The target was a MoaD/ThiS family protein from Burkholderia, with this sequence: MAHLFFAASIQRHIETPEREIDARSVGEAFDTVFGEHPRLRGYILDDQGALRKHLSVFIDGQPIRDRQHLSDELGDASRVYVVQALTGG

The site covered several strands, their neighbouring loops and the C-terminal tail. The binder was a nanobody, which started as: QVQLVESGGGLVQAGGSLRLSCAASGYLGGILAMGWFRQAPGKEREGVAAMYAANGEPLYADSVKGRFTISRDKGKNTVYLQMDSLKPEDTATYYCAALRITSSDRPVYHWGQGTQVTVSS

Co-folded model of the target and the binder:
Amino acid sequence: MAHLFFAASIQRHIETPEREIDARSVGEAFDTVFGEHPRLRGYILDDQGALRKHLSVFIDGQPIRDRQHLSDELGDASRVYVVQALTGG
Amino acid sequence: QVQLVESGGGLVQAGGSLRLSCAASGYLGGILAMGWFRQAPGKEREGVAAMYAANGEPLYADSVKGRFTISRDKGKNTVYLQMDSLKPEDTATYYCAALRITSSDRPVYHWGQGTQVTVSS
């Protein structure tokens, strides 16, 4: 089960879950969360389904590689952190 | 507690160069990235450059690509920002930042006090 965490700055604007999720990819984990928290999708993804530029996502200390399709793989003990982006570009 | 100390700011003419340094001290466990933000009067703070701790990969804002270079000192938690071909639009307070995961799995940004960079025309 992967575990999803959000930075406090995001939590101030919208309800976010911190839970274990059975998912094979970042995109799958987000889809599960969006089903429970529909308003979160617009904060996390743009209209094309890509990660919004003001956000960064890390898996176990490594930045994700696929911001467009969120295909990065998750394992049973993966820790996924959603934070304010380090740069605008 | 993490402490970040910036240095290297100053006044420079357009086209010139400056090198900023940021030294991190204190408890440094869980750092994911270090980098630089800047804020000009009347504007929001914006990310300029960063370096991922895990793989040393640099990131740059589009406005500084090709002009600024971020680097780090091996074995130390020190990052540098080499700023070349400076423009008046680069005038801002530059803040060192570190992104760290706390023992409670909370991502937190830590900030330095800032160093002023002023680019005259």

Nothing here was measured, and both the structures and the effects on binding came from a predictive model. Residues are numbered sequentially along each chain, not by an antibody scheme.

In the starting complex, the target's L86 lay among binder residues A33, F37, A50, Y52, L99 and Y109, while the target's F58 met the binder's L32, Y52 and L99. CDR3 also reached across the strands to the target's F5, R79 and Y81.

The first step was A33Y in CDR1, and the takeaway was that predicted binding deteriorated. The alanine had rested against the target's L86. Tyrosine lay against the target's F58 instead and hydrogen-bonded to the L86 backbone, which apparently did not repay the loss of a small, close-fitting neighbour for the leucine.

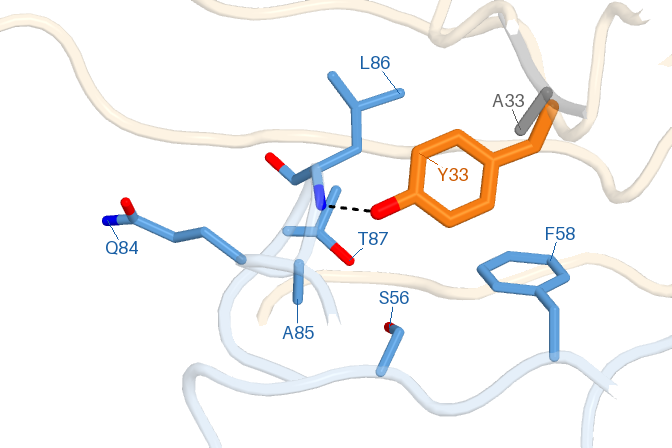
The A33Y edit near target F58, A85 and L86, with the old side chain in gray, the new one in orange and target residues in blue. These views use one predicted model apiece and draw its polar contacts as dashes; the description keeps to bonds found in a majority of the models.

The form carrying A33L in CDR1 and N55Y in CDR2 was predicted to grip the target less tightly than the starting design. L33 traded the target's L86 for F58 and A85. N55 had only grazed the target's Q62, whereas Y55 lay against P63 and bonded to its backbone. The nanobody shifted, and its L59, L99 and Y109 each lost packing. Bulk at position 33 may again have been the trouble, although the two edits were not separated.

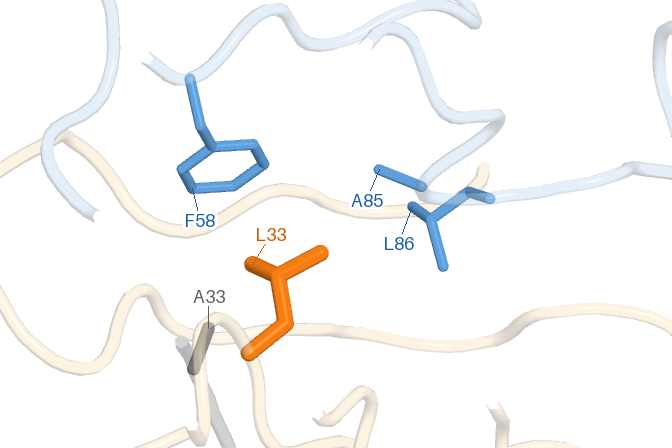
The A33L edit, with target F58, A85 and L86.

For Y109N in CDR3, the expected effect on affinity was detrimental. Tyrosine had covered the target's Q84 and L86 and hydrogen-bonded to the Q84 backbone. Asparagine merely brushed L86, probably because it is too short to do either job.

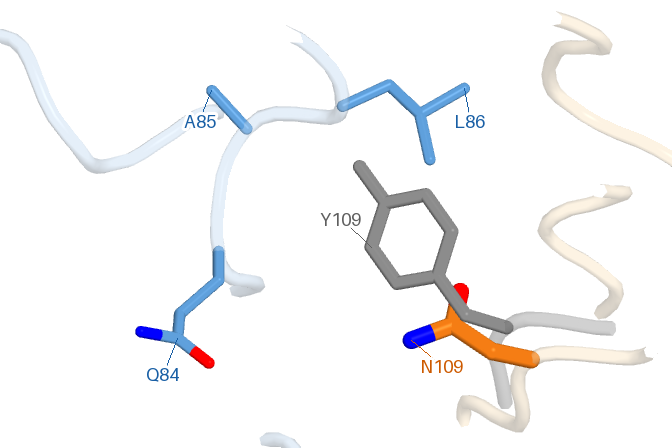
The Y109N edit, with target Q84, A85 and L86.

The computed binding outcome for L59T in CDR2 with I101V in CDR3, still compared with the starting design, was a gain. Threonine replaced leucine's packing against the target's T87 with a hydrogen bond, a sensible match for a partner bearing a hydroxyl. Valine preserved isoleucine's contact with the target's Y81. Either edit could have been responsible, and both were carried forward in the best design so far.

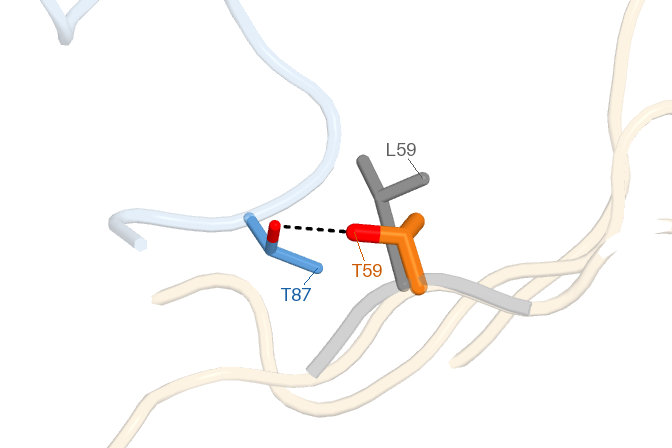
The L59T edit beside target T87.

The next step paired L32D in CDR1 with Y52M in CDR2, and modelled binding deteriorated sharply. L32 had contacted the target's F58 and G61, and Y52 its F58, P63 and L86. The variant could not be placed reliably, so its contacts were unknown. A carboxylate would suit that nonpolar patch poorly, and methionine may have been a weak substitute for a flat ring.

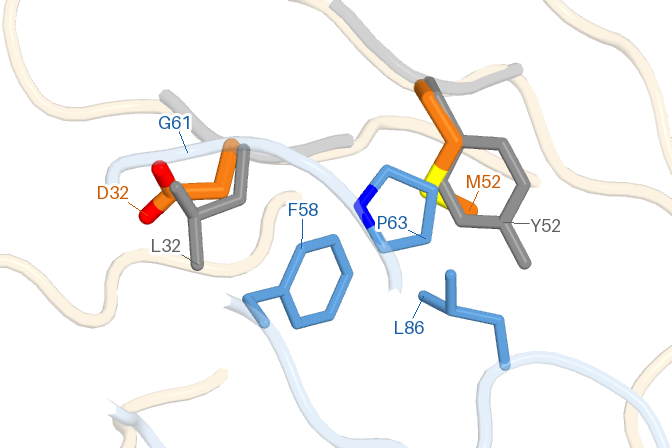
The Y52M and L32D edits laid onto the earlier design's pose, with target F58, G61, P63 and L86.

Combining L32D with Y109F gave a form predicted to hold the target far less tightly, again without a trustworthy arrangement of the complex. Phenylalanine lacks the hydroxyl with which Y109 presumably bonded to the target's backbone at Q84 and A85. The recurrence of L32D made the charge near the target's F58 a suspect, but it was never tested alone.

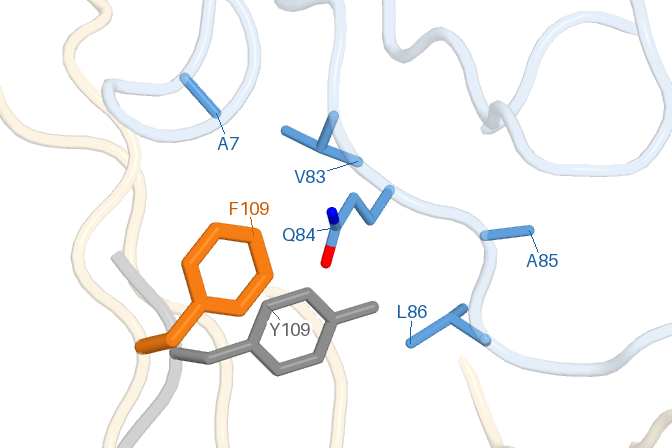
The Y109F edit superposed on the earlier design's pose, with target Q84, A85 and L86.

With Y52W and A54T together in CDR2, the predicted effect on affinity was strongly detrimental. Tryptophan met the same target residues as tyrosine, F58, P63 and L86, and threonine, like alanine, only skimmed the target's loop around G61 and Q62. Elsewhere, the binder's D105 lost packing against the target's Y81. These modest changes did not explain so large a drop.

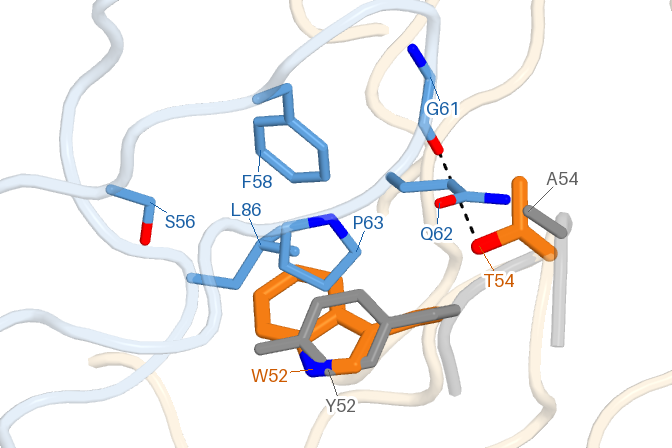
The Y52W and A54T edits, with target F58, G61, Q62, P63 and L86.

For L99F in CDR3, the computed binding outcome against the best design so far was a large loss. Leucine had fitted among the target's F58, V83 and L86, and with phenylalanine no dependable binding mode emerged. Both side chains are hydrophobic, so size and shape were the likely problem.

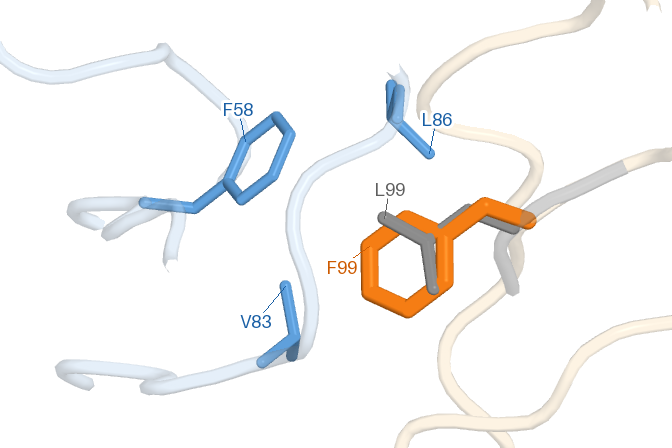
The L99F edit, with target F58, V83 and L86.

Then came A54Y in CDR2, where the upshot was that predicted binding improved. Alanine had scarcely reached the target's G61 and Q62, but tyrosine settled against Q62 and P63. Aromatic rings pair well with proline, and this one seemed to put a little-used edge of the site to work. Y54 joined T59 and V101 in the best design so far.

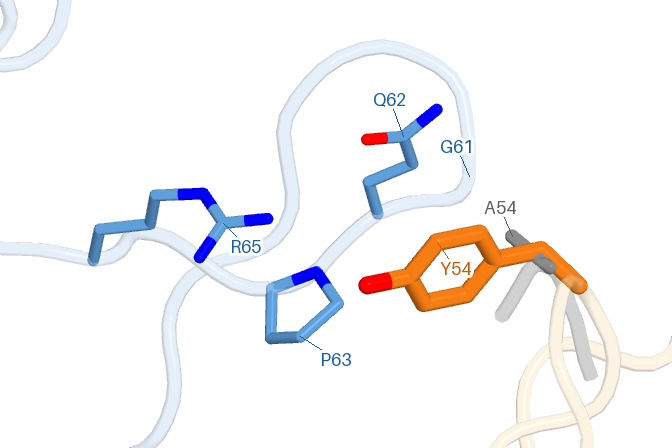
The A54Y edit, with target G61, Q62, P63 and R65.

The Y109H form of that design was expected to grip much less tightly. Histidine kept both the packing and the backbone hydrogen bond at the target's Q84 but gave up L86. That leucine also lost the binder's A33 while gaining its L99. The hydrogen bond alone therefore looked insufficient, and the larger ring probably helped to enclose the leucine.

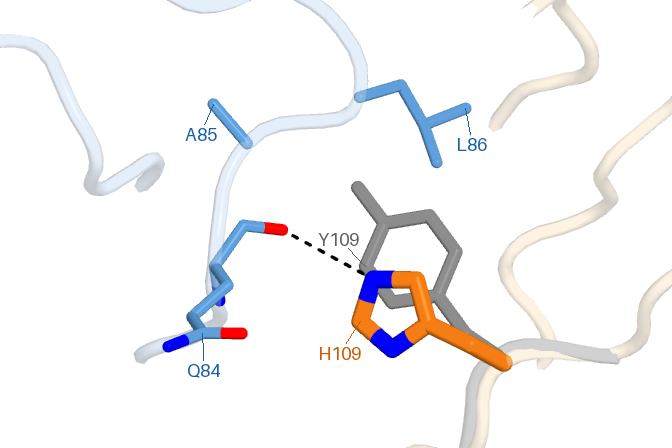
The Y109H edit, with target Q84, A85 and L86.

For L32G in CDR1 with P107L in CDR3, the modelled effect on affinity was severely harmful, and the position of the nanobody became uncertain. Glycine removed the side chain that had met the target's F58 and G61. Leucine replaced a compact proline seated against the target's F6, A7, Y81 and V83. Lost packing, an altered CDR3 shape or both could have been to blame.

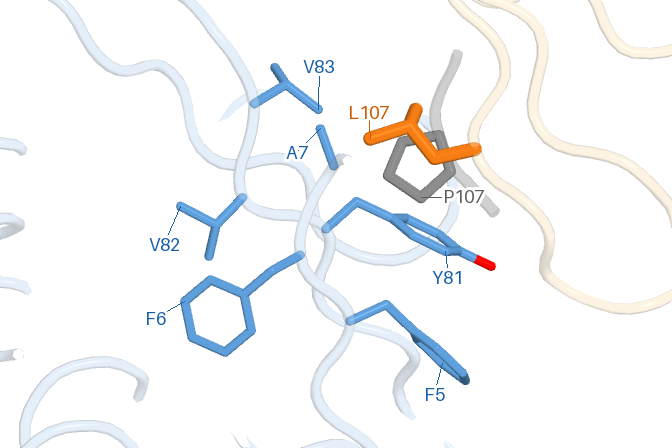
The P107L edit laid onto the earlier design's pose, with target F6, A7, Y81 and V83.

The predicted binding outcome for D105G in CDR3, relative to the best design so far, was about even, and the edit was not kept. Aspartate had contacted the target's F5, formed a salt bridge with R79 and hydrogen-bonded to Y81, whereas glycine hardly touched F5 and Y81. The binder's R106 gained a hydrogen bond to the target's Q11, which may have compensated. Alternatively, the aspartate's interactions may have barely repaid the cost of shedding its water.

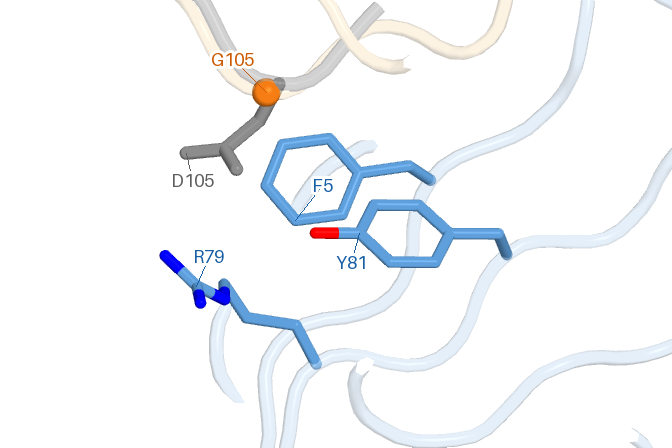
The D105G edit, with target F5, R79 and Y81.

When Y52L in CDR2 was combined with P107G in CDR3, computed binding fell off steeply. No convincing complex was found. The pair removed the aromatic ring from the target's F58, P63 and L86 and the proline from the patch around its Y81 and V83. Glycine may also have loosened CDR3, but the damage could not be apportioned.

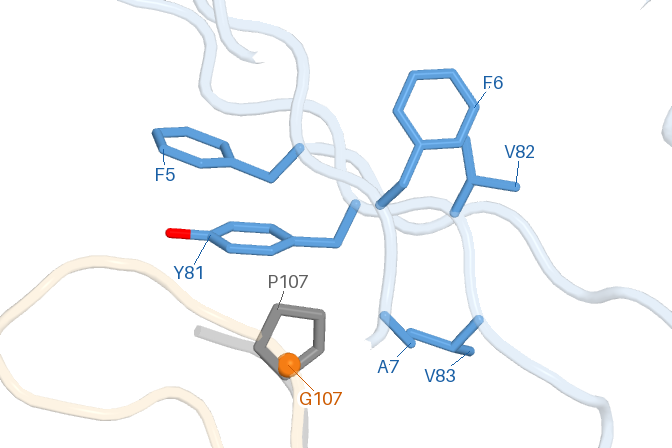
The P107G edit, with target F6, A7, Y81 and V83.

The form with Y54S and T59H, both in CDR2, had a weaker predicted grip. Serine hydrogen-bonded to the target's Q62 but gave up the ring's packing against Q62 and P63. Histidine made only glancing contact with the target's T87, where threonine had sat closely. Reduced packing at either position could have outweighed the new bond.

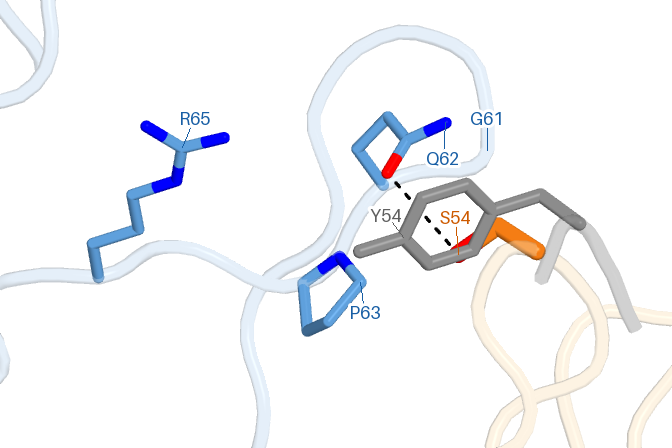
The Y54S edit, with target G61, Q62, P63 and R65.

For the adjacent CDR1 edits L32V and A33I, the expected effect on affinity was highly unfavorable. Valine kept the target's F58 but lost G61, and isoleucine met its A85 in place of L86. The nanobody moved, bringing its T59 from the target's T87 onto L86 and its S103 into a backbone hydrogen bond with the target's R79. Its Y52 and Y54 lost the target's P63 and Q62, respectively. Every larger residue tried at position 33 had surrendered the packing against the target's L86, suggesting little spare room there.

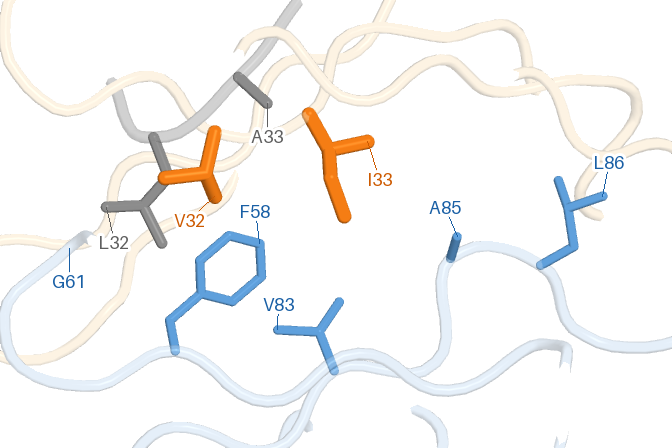
The L32V and A33I edits, with target F58, G61, A85 and L86.

Set against the best design so far, Y54F with Y109A came out as a large loss in modelled binding. F54 retained tyrosine's contacts with the target's Q62 and P63. A109, however, made no consistent contact where tyrosine had held the target's Q84 and L86, and the binder's A33 also came away from L86. That pointed toward position 109, in keeping with the single edits there.

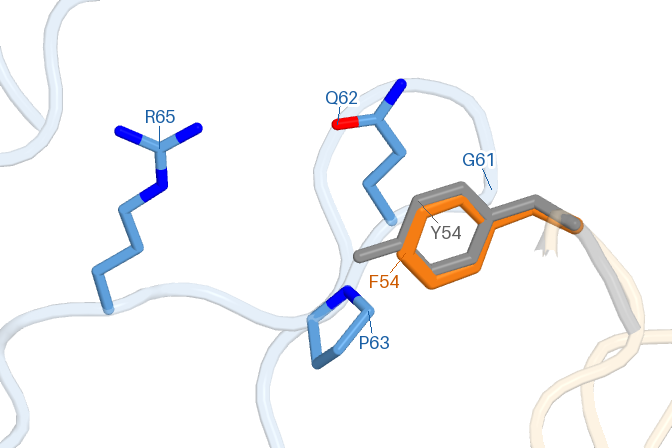
The Y54F edit, with target G61, Q62, P63 and R65.

For Y52H with P107A, the takeaway was that predicted binding deteriorated badly, with no reliable placement of the binder. Histidine offered a smaller, more polar ring to the target's F58, P63 and L86. Alanine offered less surface and rigidity than proline beside the target's F6, A7, Y81 and V83. Either could have undermined the fit.

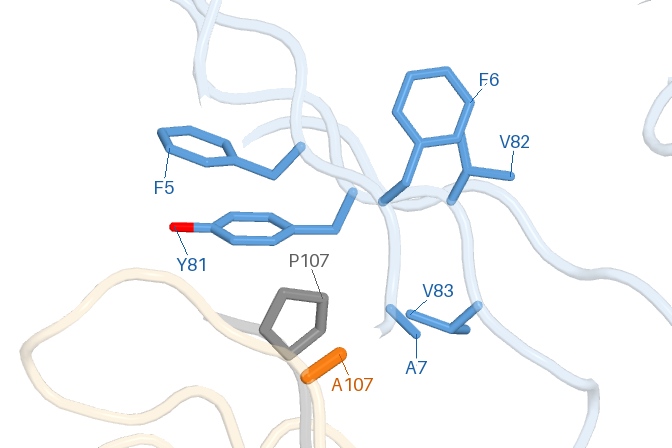
The P107A edit, with target F6, A7, Y81 and V83.

The form carrying D105Y and R106M in CDR3 was predicted to grip the target more tightly. Like aspartate, tyrosine lay against the target's F5 and R79, but a hydrogen bond to R79 replaced the salt bridge and the bond to Y81. Methionine gave up arginine's salt bridge with the target's E18 and only brushed F6, A8 and Q11. The binder's T59 also lost its packing against the target's T87. A ring beside phenylalanine and arginine was a plausible source of the gain, though neither edit was isolated. Both were kept.

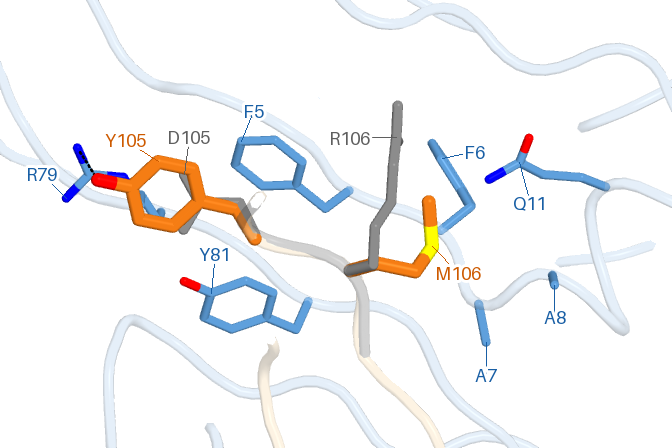
The D105Y and R106M edits, with target F5, F6, A8, Q11, R79 and Y81.

The best design overall thus carried A54Y, L59T, I101V, D105Y and R106M. It was predicted to bind far better than the starting nanobody, through a confidently modelled interface in which the target's R65 also made a hydrogen bond with the binder's Y54 and a salt bridge with the binder's E57. Its sequence was: QVQLVESGGGLVQAGGSLRLSCAASGYLGGILAMGWFRQAPGKEREGVAAMYAYNGEPTYADSVKGRFTISRDKGKNTVYLQMDSLKPEDTATYYCAALRVTSSYMPVYHWGQGTQVTVSS

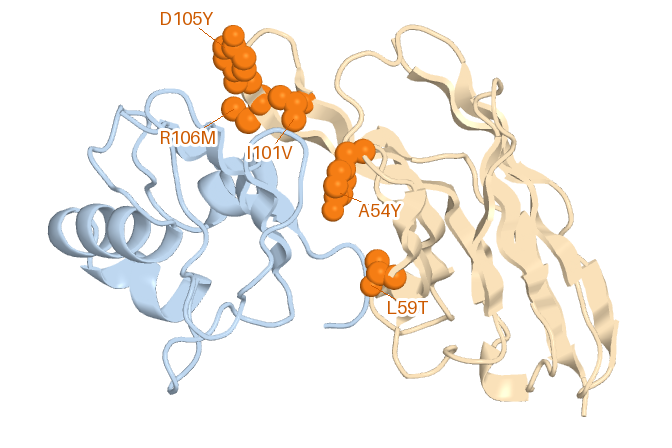
The whole final complex, with the target in pale blue, the binder in pale orange and the side chains that differ from the start as orange spheres.

Taken together, the predictions favored a closely fitted hydrophobic surface around the target's F58, V83 and L86. On the binder, that meant a small alanine at 33, leucine at 99 and a tyrosine at 109 able to reach both the target's Q84 backbone and L86, with the binder's unedited F37 and A50 completing the pocket. They also favored keeping leucine at 32, tyrosine at 52 and proline at 107, although those positions were changed only in pairs of edits. The changes to avoid were extra bulk at 33 or 99, shorter side chains at 109 and, less certainly, charge at 32.

The room for predicted improvement lay around the rim. The clearest preference was for tyrosine at binder position 54, against the target's Q62 and P63. On the binder, T59 with V101 and Y105 with M106 were favored as pairs. The original CDR3 salt bridges appeared dispensable, so the predictions favored adding aromatic contact at the edges while leaving the packing at the centre intact.